A tyrosine on a helix of the NifU N-terminal domain, from an iron-sulfur cluster assembly protein, marked one end of the binding site considered here. The site continued across neighboring loops and strands, facing a 67-residue minibinder with two helices.

Target sequence: MFSPRVIDNYLKPRNLKEISDPHGVSVITGPCGDTMYIGLKIDKDRIVEIGFLTDGCGPTVACGSVLSQLALGKTITEAAALNQETLLIALGGLPESHLHCAKLAVDTLHQALKNCENQGGESNAKG

Starting binder: NIPIKLLERQLEKIEEEMEEIIEEYKEENKDGDGDDEDLEELLKKFREAYNYYMKIFEEMKKKKEKQ

All structures and effects on binding came from calculation, not experiment. Each candidate was made from the incumbent, the best design so far, and compared with it.

The first candidate was p.Pro3Met + p.Tyr52Phe + p.Tyr53Leu. Binder Pro3, in helix 1, lay against target Glu18 and Tyr37, while Tyr52 and Tyr53, in helix 2, hydrogen-bonded to the backbone of target Pro13 and Tyr10, respectively. The combination was predicted to be deleterious. Both bonds vanished with the hydroxyl groups, and binder Gln10 lost its own hydrogen bonds, losses that may have contributed together.

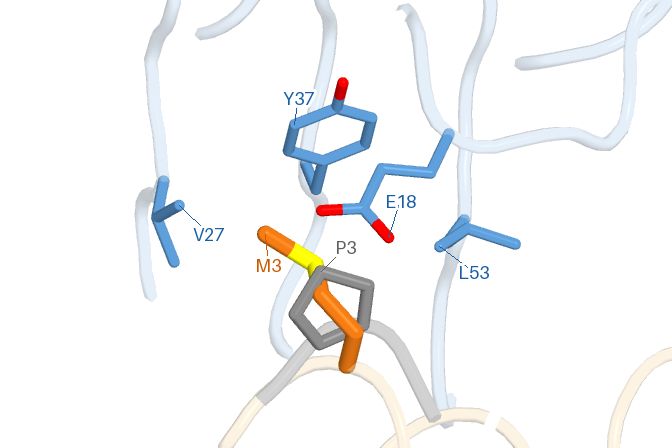
Binder p.Pro3Met is shown with target Glu18, Val27, Tyr37 and Leu53, with the old side chain gray, the new one orange and target residues blue. In every panel, a dashed line is a polar contact in that particular model; the text counts only contacts that most of the models share.

In p.Leu6Thr + p.Leu7Val + p.Gln10Ser, helix 1 side chains were shortened. The leucines had shared target Leu53, and Gln10 had hydrogen-bonded to the backbone of target Thr54 and Gly56. The calculation strongly disfavored this candidate and found no reliable binding arrangement. The smaller residues probably left too little surface against the target.

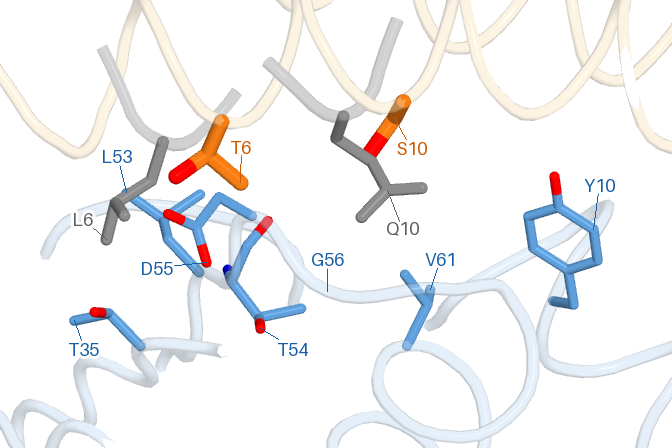
Binder p.Leu6Thr and p.Gln10Ser are shown near target Thr35, Leu53, Thr54, Gly56 and Val61.

Next, p.Pro3His + p.Gln10Leu + p.Tyr52Gln altered the residues beside target Glu18, Val61 and Pro13, respectively. It ranked lower. His3 hydrogen-bonded to target Glu18 and Leu10 met target Leu16 and Val61, but Gln52 only grazed the surface and binder Phe46 lost target Tyr10. Poorer aromatic packing may have outweighed the gains.

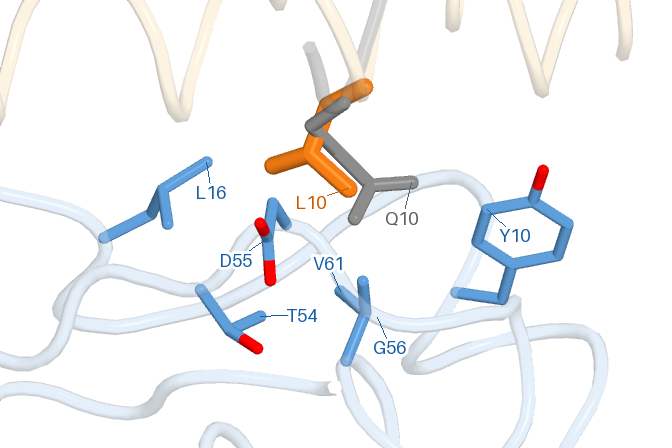
Binder p.Gln10Leu is shown near target Tyr10, Leu16, Thr54, Gly56 and Val61.

The single change p.Phe46Ala removed a helix 2 ring that rested on target Tyr10 and Leu11. It was predicted to be damaging. Alanine made no lasting contact, suggesting that a methyl group was too small to cover this hydrophobic patch.

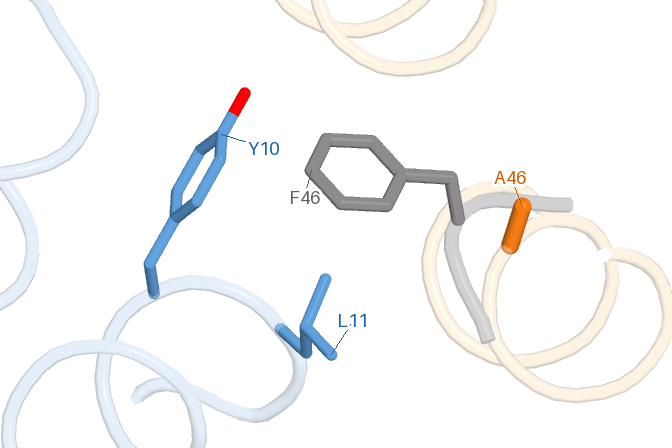
Binder p.Phe46Ala is shown with target Tyr10 and Leu11.

The candidate p.Leu6Met + p.Gln10Leu + p.Tyr52Gln replaced the leucine lying across target Thr35, Leu53, Thr54 and Asp55, along with the hydrogen-bonding residues at binder positions 10 and 52. It was expected to be a weaker binder. Met6 extended to target Met36 and Tyr37, but Gln52 again made little contact and binder Phe46 again lost target Tyr10, possibly a shared cause.

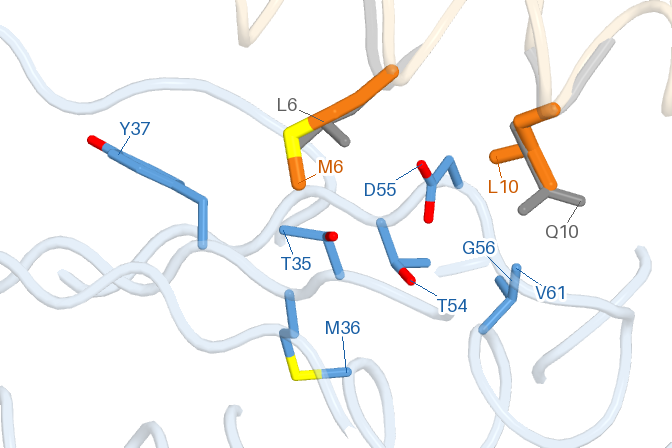
Binder p.Leu6Met and p.Gln10Leu are shown near target Thr35, Met36, Tyr37 and Val61.

In p.Gln10Leu + p.Glu12Val + p.Tyr53Val, the binder exchanged the glutamine beside target Val61, a helix 1 glutamate without stable target contact, and the tyrosine covering target Pro13 and Leu16. This was predicted to be advantageous and became the incumbent. Leu10 packed against target Val61, Val12 stayed clear, and Val53 only brushed target Leu16, which binder Leu7 now reached. Nonpolar packing may have compensated for lost hydrogen bonds, including that of binder Tyr52, but no single change could be credited.

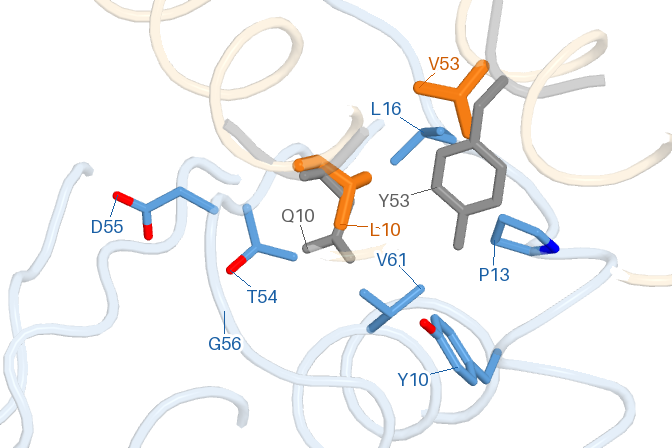
Binder p.Gln10Leu and p.Tyr53Val are shown near target Tyr10, Pro13, Leu16 and Val61.

The change p.Glu17Asp shortened a helix 1 side chain lying against target Tyr10. The calculation favored it, and it was carried forward. Asp17 hydrogen-bonded to that tyrosine, probably because the shorter chain placed its carboxylate better for the hydroxyl group.

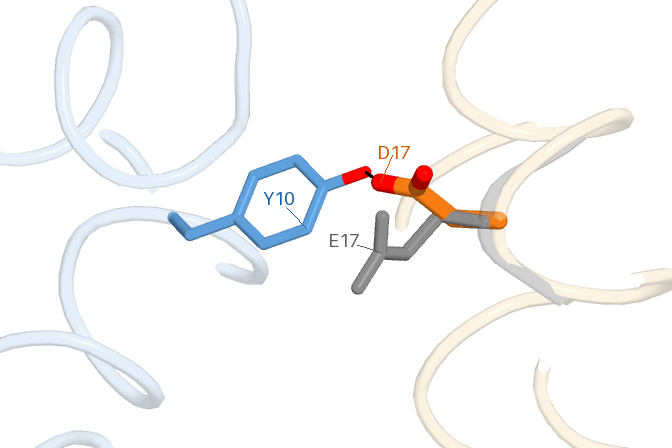
Binder p.Glu17Asp is shown with target Tyr10.

Binder Lys13, which by then hydrogen-bonded to the backbone of target Asp55, was altered by p.Lys13Arg. The change was predicted to be neutral and was not kept. Arginine added a salt bridge to target Asp34, a backbone bond to Gly56 and packing against Cys57. The cost of desolvating charged groups may have canceled these gains.

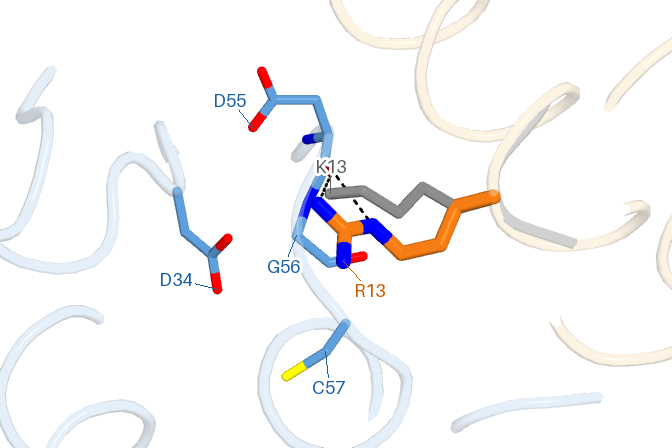
Binder p.Lys13Arg is shown with target Asp34, Asp55, Gly56 and Cys57.

The change p.Phe46Ala was then made in the current incumbent, where the ring still covered target Tyr10 and Leu11. It ranked far lower. Ala46 reached neither, and binder Ile14 also lost target Tyr10, suggesting that the ring supported neighboring packing.

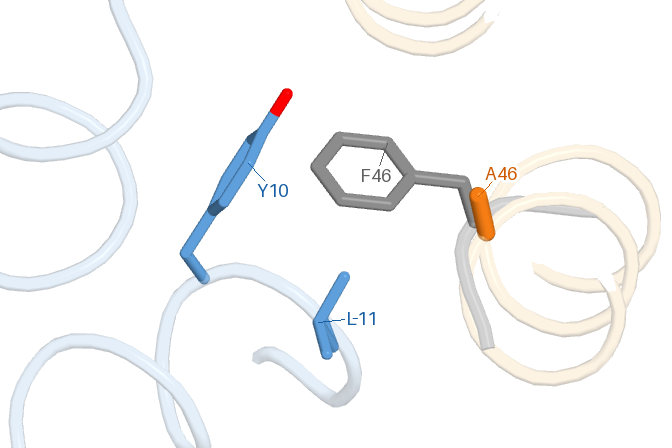
Binder p.Phe46Ala is shown beside target Tyr10 and Leu11.

The candidate p.Ile14Tyr + p.Tyr52Met + p.Ile56Phe changed residues touching target Tyr10, Pro13 and Leu16, respectively. It was disfavored by the calculation. Each kept its partner, and Tyr14 gained a backbone hydrogen bond, but binder Leu10 lost target Val61 and Met60 lost target Leu53. The new rings may have displaced the helices.

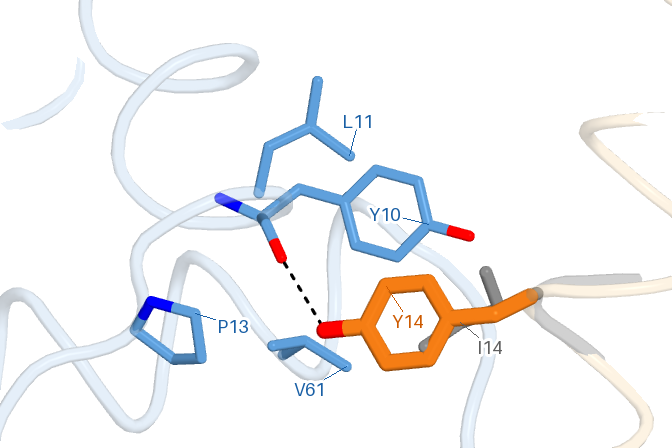
Binder p.Ile14Tyr is shown with target Tyr10, Leu11, Pro13 and Val61.

In p.Pro3Gly + p.Leu10Tyr + p.Lys13Arg, the outgoing residues had touched target Glu18 and Leu53, Val61, and Asp55, respectively. The candidate was expected to be a much weaker binder. Gly3 scarcely met the target, whereas Tyr10 spread across target Tyr10, Pro13, Leu16 and Val61. Since arginine alone had been neutral, glycine's flexibility or tyrosine's bulk seemed the likelier cause.

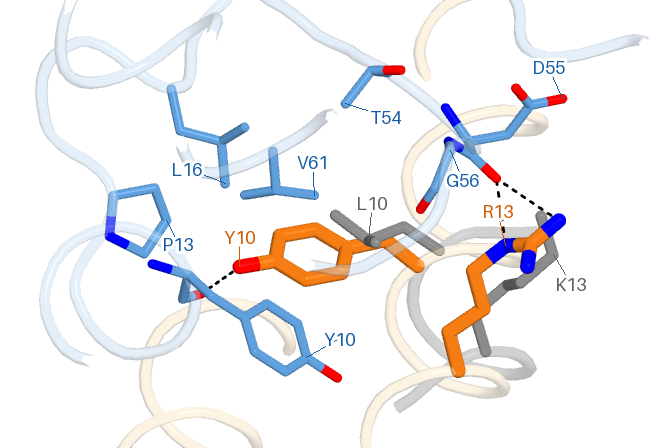
Binder p.Lys13Arg and p.Leu10Tyr are shown near target Tyr10, Pro13, Leu16, Asp55 and Val61.

The candidate p.Pro3Phe + p.Phe46Met + p.Met60Thr replaced the ring on target Tyr10 and Leu11 and the residues flanking target Leu53. It was predicted to be deleterious. Phe3 added contact with target Tyr37, but Met46 held only Leu11 and Thr60 withdrew from Leu53. Thinner coverage of both hydrophobic patches was a plausible reason.

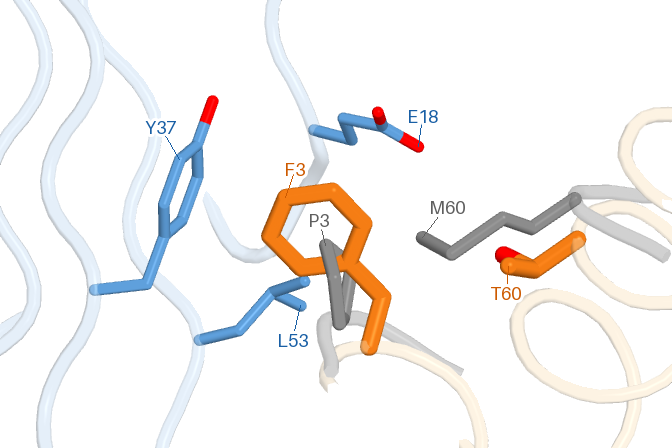
Binder p.Pro3Phe and p.Met60Thr are shown with target Glu18, Tyr37 and Leu53.

With p.Val53Asn, an amide replaced a helix 2 residue that only brushed target Leu16. This was predicted to be severely damaging. Asn53 made the same faint contact, so the contacts did not explain the result. Asparagine's low helix propensity, or its polarity in nonpolar surroundings, may have mattered.

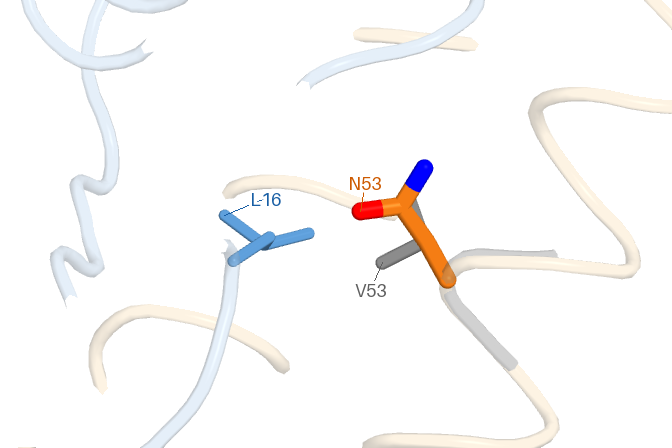
Binder p.Val53Asn is shown with target Leu16.

The combination p.Pro3His + p.Leu6Ile + p.Lys13Arg altered helix 1 where it met target Glu18, Thr35 and Asp55, respectively. It was predicted to be tolerated, without advantage, and the incumbent stayed. His3 bonded to target Glu18 and Arg13 paired with Asp34, but Ile6 lost Thr35, and binder Leu7 and Leu10 lost target Leu16 and Val61. Polar gains and packing losses apparently balanced.

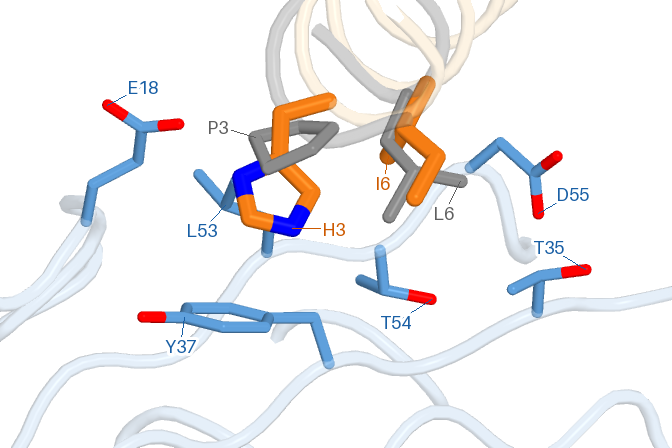
Binder p.Leu6Ile and p.Pro3His are shown near target Glu18, Thr35, Tyr37 and Leu53.

The change p.Lys63Arg affected a helix 2 residue with no persistent target contact. It ranked about level and was not adopted. Arginine likewise stayed away from the target and preserved the charge, so it probably altered little.

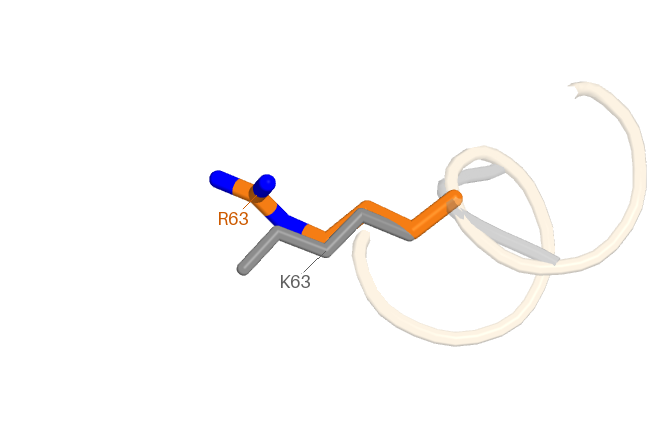
Binder p.Lys63Arg is shown with no target residue close enough to be drawn.

In p.Leu6Ser + p.Arg9Leu + p.Lys13Phe, every replaced residue had engaged target Asp55, by packing, a salt bridge and a backbone hydrogen bond, respectively. The candidate ranked far lower, and no dependable complex was obtained. Removing the positive charges near an acidic loop while shrinking the leucine probably left helix 1 poorly anchored.

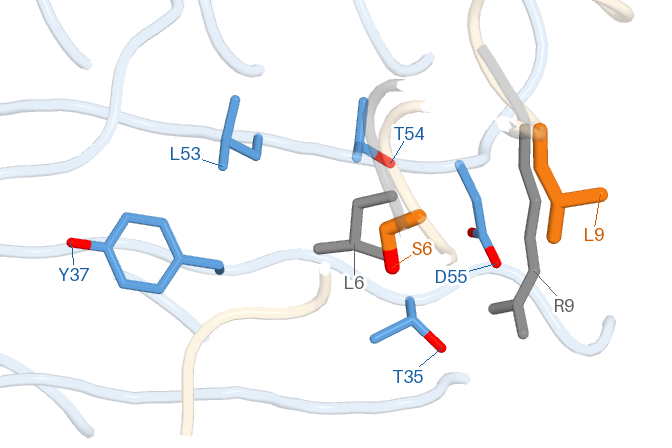
Binder p.Leu6Ser and p.Arg9Leu are shown near target Thr35, Leu53, Thr54 and Asp55.

The change p.Ala49Leu enlarged a helix 2 residue resting on target Leu11. It was predicted to be neutral and was set aside. Leu49 also reached target Tyr10 and Pro13, but binder Leu7, Leu10 and Ile14 each lost a contact, so the added bulk seemed merely to redistribute the packing.

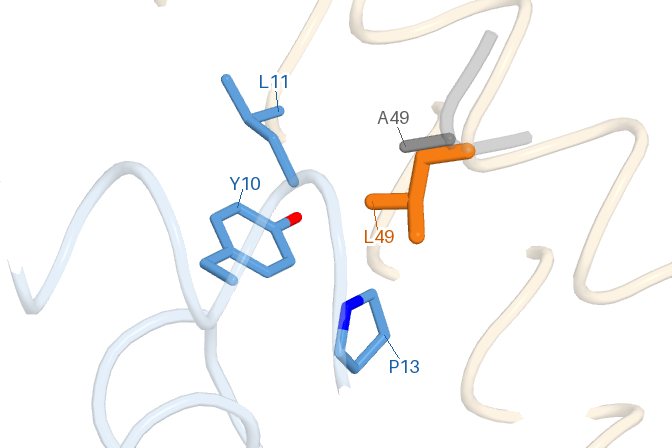
Binder p.Ala49Leu is shown with target Tyr10, Leu11 and Pro13.

The best design overall carried p.Gln10Leu + p.Glu12Val + p.Glu17Asp + p.Tyr53Val. It ranked higher than the starting binder, and its interface was predicted with confidence.

Final binder: NIPIKLLERLLVKIEEDMEEIIEEYKEENKDGDGDDEDLEELLKKFREAYNYVMKIFEEMKKKKEKQ

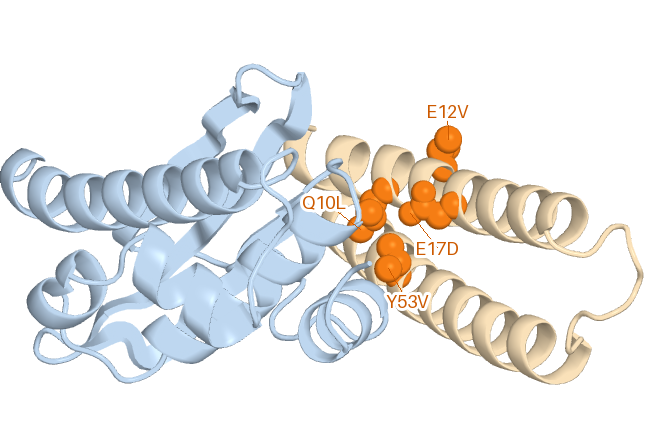
The whole final complex is shown with the target pale blue, the binder pale orange and side chains differing from the start as orange spheres.

The predictions favored a binder that covered the target's hydrophobic patches and placed polar groups precisely. The clearest evidence, from single changes, supported a large ring at binder position 46 over target Tyr10 and Leu11, aspartate at 17 to hydrogen-bond with that tyrosine, and valine over asparagine at 53. Evidence from combined changes was less direct. It favored aliphatic residues at binder positions 6, 7 and 60 around target Leu53, leucine at 10 against target Val61, tyrosine at 52 on target Pro13, and basic residues at 9 and 13 beside target Asp55.

The calculation disfavored stripping the ring from binder position 46, and also combinations that put small polar residues at 6, glutamine at 52, or new rings at 10, 14 and 56. Extra contacts from Arg13 or Leu49 brought no predicted gain, so the fit of the whole interface appeared to matter more than the reach of any one side chain.